# Fitting a nanobody to a cyanobacterial pilin-like protein

How does a binder cover an oily patch that is surrounded by charges? That was the problem posed by this site on a type IV pilin-like G/H family protein from Cyanophyceae. A helix offered leucine and alanine among glutamates, beside a strand bearing tyrosines, and polar groups that give up their water generally need new partners.

The target sequence was: MLKCGPVKQSAVEENIESINLAQEAHFSEKKSFANDFNKLGIRLQKQGDDYEYSTRATSSAAFSYGISQSKGLNSYVGAVFVVPATGVKSKAAATREMTTVTILCQANAPGAMKPVEPAYQNGEVACGSNTTEIYRYSP

The starting nanobody was: QVQLVESGGGLVQAEGSLRLSCLVSGDISGIRAMGWYRQAPGKQREFVARIFSNGALQYADSVRGRFTISKDNSKKTLYLQMGSLQPEDTAVYYCRLLDRESYWGQGTQVTVSS

Backbone model:
Amino acid sequence: MLKCGPVKQSAVEENIESINLAQEAHFSEKKSFANDFNKLGIRLQKQGDDYEYSTRATSSAAFSYGISQSKGLNSYVGAVFVVPATGVKSKAAATREMTTVTILCQANAPGAMKPVEPAYQNGEVACGSNTTEIYRYSP
Amino acid sequence: QVQLVESGGGLVQAEGSLRLSCLVSGDISGIRAMGWYRQAPGKQREFVARIFSNGALQYADSVRGRFTISKDNSKKTLYLQMGSLQPEDTAVYYCRLLDRESYWGQGTQVTVSS
């Protein structure tokens, strides 16, 4: 029972989620992130969508944007970070395994201003200034 | 509460086929993606395949052309048809559902002998 297609803000969240999950998968396989979401092999739901989408990557993170093209809609920024695996499994602690953490942040105000990117600092992933966390997850 | 139960794993010869099933129970109205991951001994869990809520499919390059993800909504079951299996496909395979949180099954062992 998959749900029906979402309203405008739900569609942008699903689209950013799709890009984030595709970047996670890209990293799992290639040990790098894609600088262009077209290389991720996904199709975005753009019908009736008032957002422009983009992604950028560093060696340790991917950032994905849904920039509002409407005065009444909030822009979004998501990220996938490479972080040390947490947990106290004896093997994991000994090997310094890496994993990913994914976060989605919504700009606090509507409009087309590009949101401040989430950050990974001091062992924590967090949304940037003037954005609010919608969700996060780890594989 | 959502629960996931994988089945269909086992021992198979190289070049063989297996079909994994993931039975989903509970409220699934908020699911955004469903998929399969695998973890080989001593390695991190890696992505295999997924279906997004908008119908898009995605495969890891290592399995593209050999594995097929599908679902049967009436049976609340996610499938992974695995063909042309090789020893490097040996792993515990996990079903994953994602809404606002991530749900994982307990995993099913797939072992491919040469």

Every structure here was modelled, and every outcome was predicted from those models rather than measured. Numbering runs sequentially along each chain, without an antibody scheme.

In the starting model, binder residues F52 and L98 lay against L21 on the target helix. Around them, the binder's R32, R96 and R100 formed salt bridges with target E17, E24 and E13, respectively.

## 1. I28W

With I28W in place, the nanobody was predicted to bind far better. Neither the isoleucine nor the tryptophan at this CDR1 position kept a steady contact with the target. Hydrogen bonds appeared elsewhere, though: from binder R32 to target Q9, from binder R96 to the backbone of target S138, and from the backbone of binder R100 to target Y137. The larger ring may have acted indirectly, by settling the loops. We carried W28 forward.

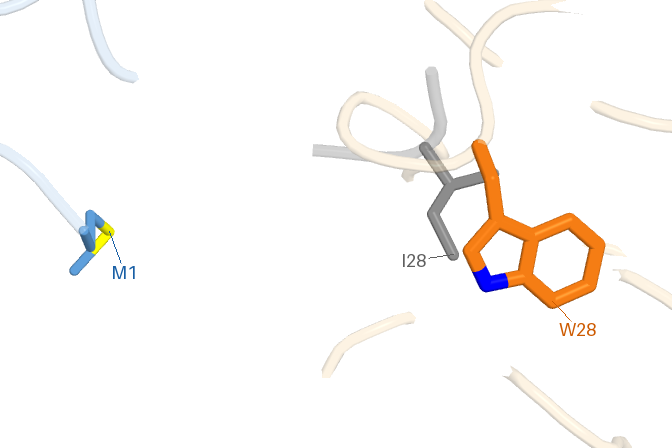
The I28W replacement, with the old side chain in gray, the new one in orange and target residue M1 in blue. In every panel, a dashed line is a polar contact in that particular model; the text goes by what most predictions agree on, which may be fewer bonds.

## 2. D99S

The D99S mutant roughly matched the best design so far in predicted binding. In CDR3, the aspartate had only grazed target Y137, whereas the serine hydrogen-bonded to it through its backbone. Meanwhile, binder R100 lost its own backbone bond to that tyrosine, and binder R32 let go of target Q9. Gains and losses may have cancelled, and D99 stayed.

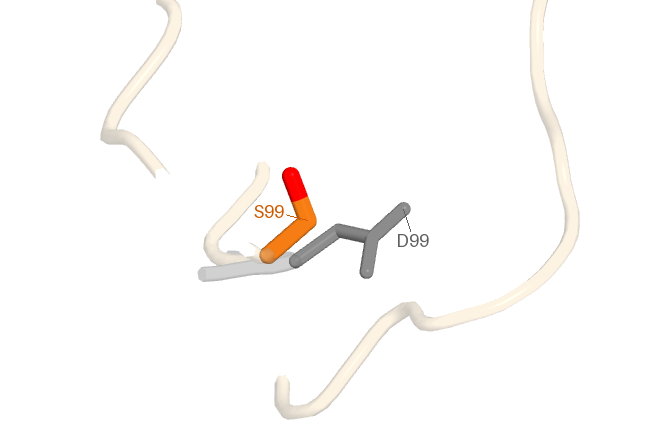
The D99S replacement, with no target residue near enough to be drawn.

## 3. R96D

R96D was predicted to strongly disfavor complex formation. This CDR3 arginine had paired with target E24 and hydrogen-bonded to the backbone of target S138. With aspartate there, the nanobody could not be placed reliably, so we had no new contacts to read. Repulsion between the new carboxylate and target E24 was a reasonable inference. We kept the arginine.

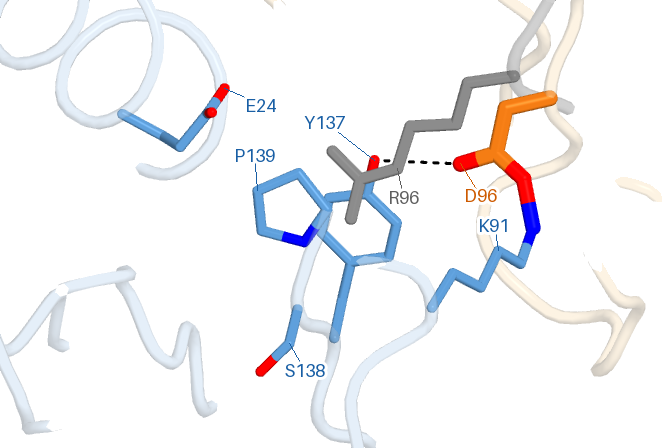
The R96D replacement with target residues E24, K91, Y137, S138 and P139.

## 4. R96F

When R96F was introduced into the best design so far, modelled binding declined sharply. The phenylalanine rested against target Y137, but it could supply neither the salt bridge to target E24 nor the hydrogen bond to target S138. Binder R100 also lost its backbone bond to the tyrosine, although binder S53 and N54 gained hydrogen bonds. Aromatic packing seemed a poor substitute for the arginine's long reach and polar tip, and R96 remained.

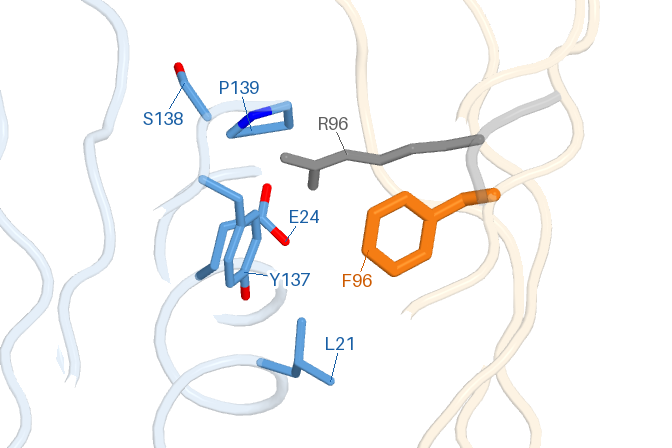
The R96F replacement with target residues L21, E24, Y137, S138 and P139.

## 5. E101D

The E101D mutant was expected to bind much less strongly. The glutamate, in CDR3, had merely brushed target Y137, and the shorter aspartate held no steady contact, which hardly explained so large a drop. However, the hydrogen bonds from binder R96 and R100 to target S138 and Y137 disappeared too. Since the charge was unchanged, an altered loop shape was one possible cause. The replacement was dropped.

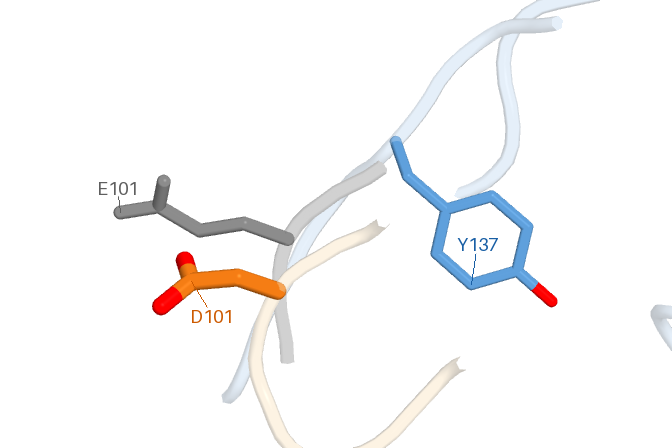
The E101D replacement with target residue Y137.

## 6. Q58F

With Q58F in place, the nanobody was predicted to bind worse. The CDR2 glutamine had leaned on target A22, and the phenylalanine extended that contact to target A25 and L40. But the binder shifted, and its R32 lost touch with target Q9. The added hydrophobic contact may have come at the expense of the overall fit, and we kept Q58.

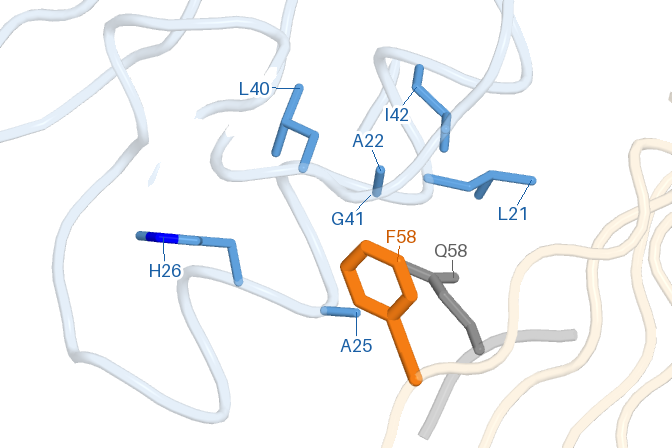
The Q58F replacement with target residues including L21, A22, A25 and L40.

## 7. R32K

The R32K mutant fell far short of the best design so far in computed binding. In CDR1, the arginine had made a salt bridge with target E17 and a hydrogen bond to target Q9. Lysine lay against target E17 and Y135 but made neither bond, and binder R96 and R100 lost their hydrogen bonds near the target's C-terminus. Positive charge alone was apparently insufficient, perhaps because arginine's flat tip can donate hydrogen bonds over a wider span. R32 stayed.

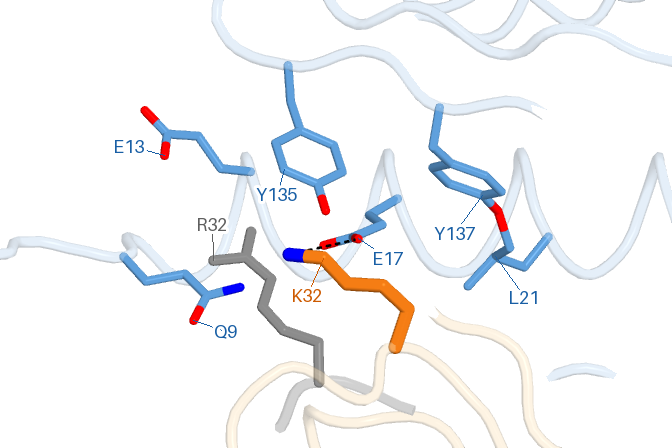
The R32K replacement with target residues including Q9, E17, Y135 and Y137.

## 8. S102P

S102P was computed to weigh heavily against complex formation. This CDR3 serine had touched target Y137 and hydrogen-bonded to the backbone of target S138, while proline made no lasting contact. The binder moved, and among other changes its framework Y37 lost a hydrogen bond to target E24. Proline lacks both a hydroxyl and a backbone NH, and it restricts the chain, so lost bonding and loop distortion could both have contributed. We retained the serine.

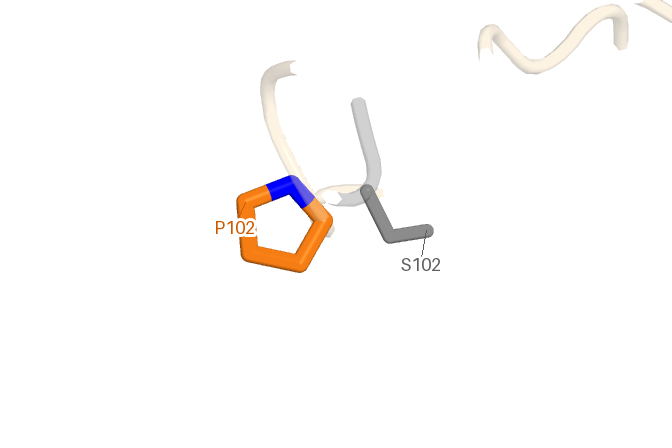
The S102P replacement, with the old binder laid onto the new pose and no target residue near enough to be drawn.

## 9. L98Y

When L98Y entered the best design so far, predicted binding improved. Like the leucine, this CDR3 tyrosine sat against target L21 and Y137. Next door, the backbone of binder D99 gained a hydrogen bond to target Y137, and binder R100 bonded backbone to backbone with target R136. The broader ring may have aligned the loop with the target's strand.

The gain came even though binder R32 left target Q9 and binder R96 lost its salt bridge to target E24, so neither contact appeared indispensable. We carried Y98 forward alongside W28.

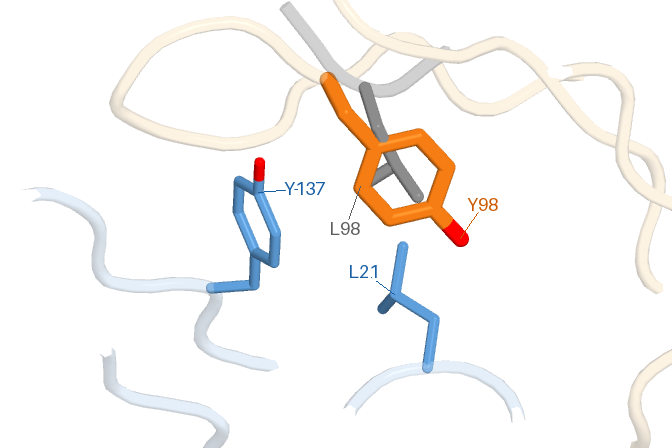
The L98Y replacement with target residues L21 and Y137.

## 10. A33P

The A33P mutant was expected to bind less strongly. The CDR1 alanine had made no steady contact, whereas proline reached target E17 and L21. Binder R32 regained its bond to target Q9, and binder R96 its salt bridge. However, R32 stopped packing against target E17, and the backbone bonds from CDR3 to target R136 and Y137 vanished. Losing that hold on the strand may have outweighed the gains. This mutant was set aside.

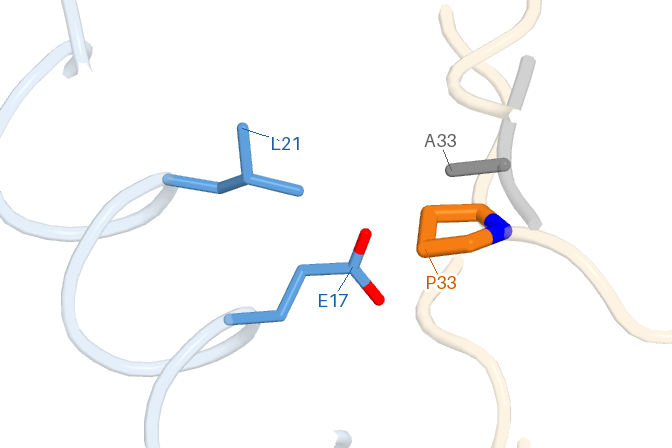
The A33P replacement with target residues E17 and L21.

## 11. E101T

With E101T in place, the nanobody was predicted to bind about as well. Glutamate and threonine both just skimmed target R136 and Y137 from CDR3, and the other contacts held. The position therefore seemed not to need a negative charge. The earlier penalty may have been specific to aspartate, or to the design in which it was tried. We kept E101.

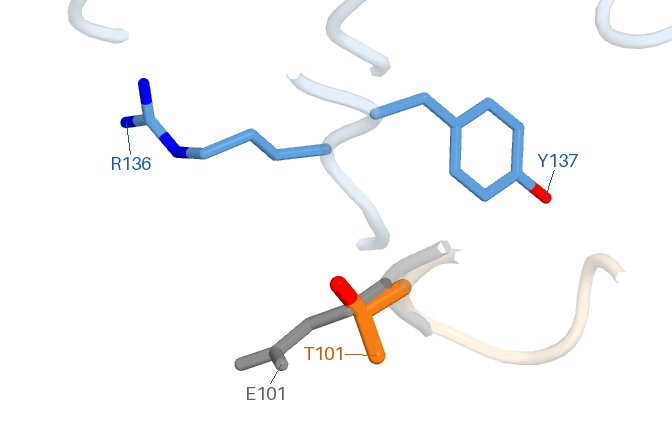
The E101T replacement with target residues R136 and Y137.

## 12. A33P, F52I and Y98L

Together, A33P, F52I and Y98L outperformed the best design so far in predicted binding. In CDR1, proline met target L21 and Y137, where alanine had held no contact. In CDR2, isoleucine kept the phenylalanine's contacts with target S18 and L21 but not E17. In CDR3, the restored leucine still lay against target L21 and Y137.

The pose shifted, and binder S53 gained hydrogen bonds to target Q9 and E17. Binder R32 stopped packing against that glutamate, and binder Q44 lost its bonds to target K31 and M98. Since A33P alone had been unfavorable, the smaller side chains at 52 and 98 may have let the proline seat differently, but no single replacement could be credited. We carried the whole set forward.

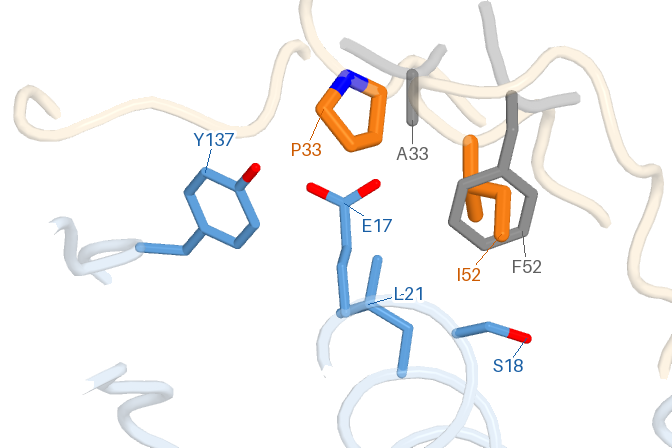
The F52I and A33P replacements with target residues E17, S18, L21 and Y137.

## 13. P33Q, D99Q and E101H

The combination of P33Q, D99Q and E101H was predicted to strongly disfavor the complex. Beforehand, binder P33 had covered target L21 and Y137, binder D99 had bonded backbone to backbone with target S138, and binder E101 had grazed that serine. The mutant gave no trustworthy pose. Swapping a compact nonpolar ring for a flexible amide may have hurt, but the CDR3 replacements could also have been responsible. None was kept.

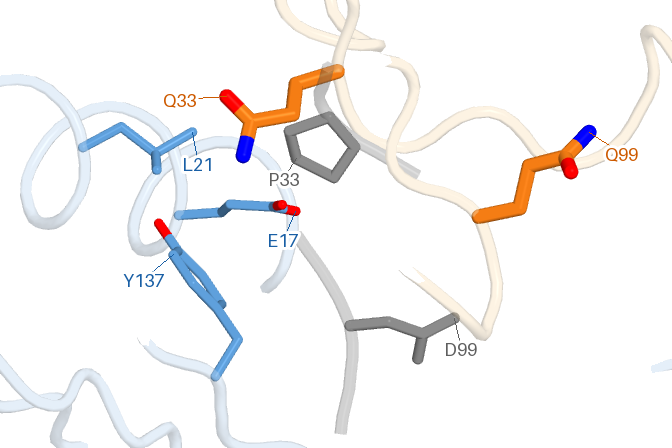
The P33Q and D99Q replacements with target residues E17, L21 and Y137.

## 14. D99S

When D99S was introduced into the best design so far, modelled binding held about steady. Serine preserved the aspartate's main-chain hydrogen bond with target S138, and binder W104 picked up a contact with target P139. Because the bond ran between backbones, the side chain probably mattered little. The design stayed as it was.

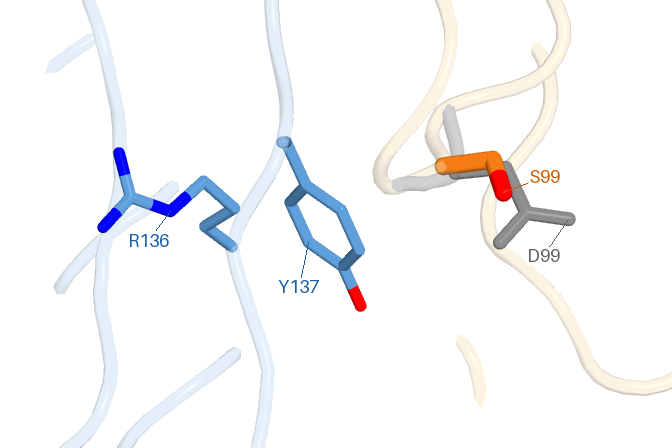
The D99S replacement with target residues R136 and Y137.

## 15. D99N

The D99N mutant was expected to bind about as strongly as the best design so far. Asparagine removed the charge while keeping a similar shape, and the backbone bond to target S138 survived again. This supported the idea that the position worked mainly through its main chain. D99 was retained.

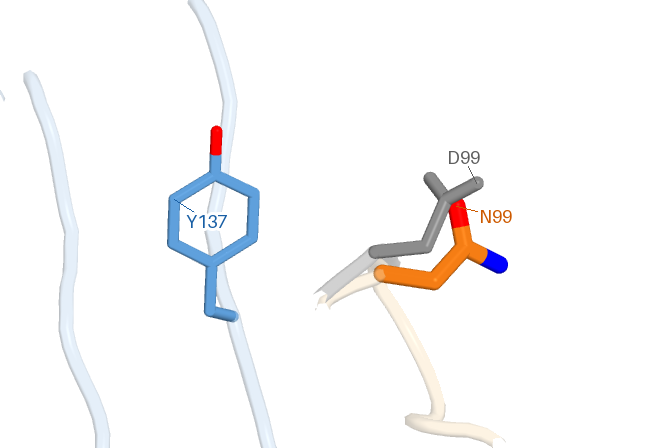
The D99N replacement with target residue Y137.

## What this target wants from a binder

The best design overall was mutant 12, which differed from the start by I28W, A33P and F52I. It was predicted to bind far better than the starting nanobody, and its interface was modelled with confidence.

Its sequence was: QVQLVESGGGLVQAEGSLRLSCLVSGDWSGIRPMGWYRQAPGKQREFVARIISNGALQYADSVRGRFTISKDNSKKTLYLQMGSLQPEDTAVYYCRLLDRESYWGQGTQVTVSS

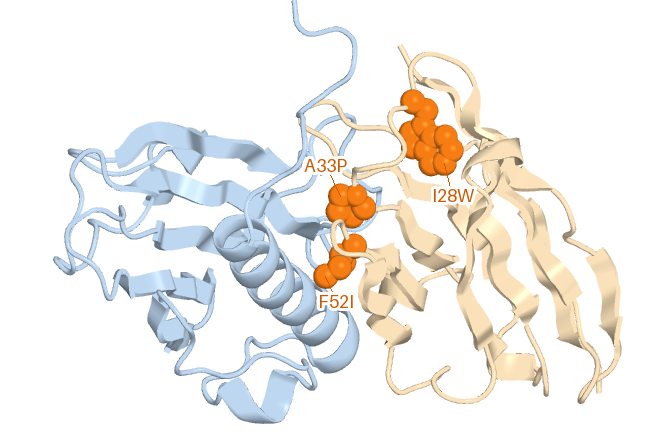
The whole final complex, with the target in pale blue, the binder in pale orange and the side chains that differ from the start as orange spheres.

The predictions favored a compact nonpolar center, with binder P33, I52 and L98 around target L21, and P33 and L98 also against target Y137. These residues were favored as a set, since tyrosine at 98 had been preferable beside A33 and F52. Tryptophan at binder position 28 helped greatly without steady target contact.

Around that center, the favored design supplied polar partners: binder S53 for target Q9 and E17, binder Y37 and R50 for target E24, and binder D61 for target K30. Binder R32, R96 and S102, together with the CDR3 backbone, hydrogen-bonded to the target's C-terminal stretch. Binder position 99 tolerated serine or asparagine, and 101 tolerated threonine.

On the binder, the predictions argued against lysine at 32, aspartate or phenylalanine at 96, phenylalanine at 58, aspartate at 101 and proline at 102. They favored keeping the arginines at 32 and 96 and the serine at 102, and judging any added packing by its effect on the rest of the interface.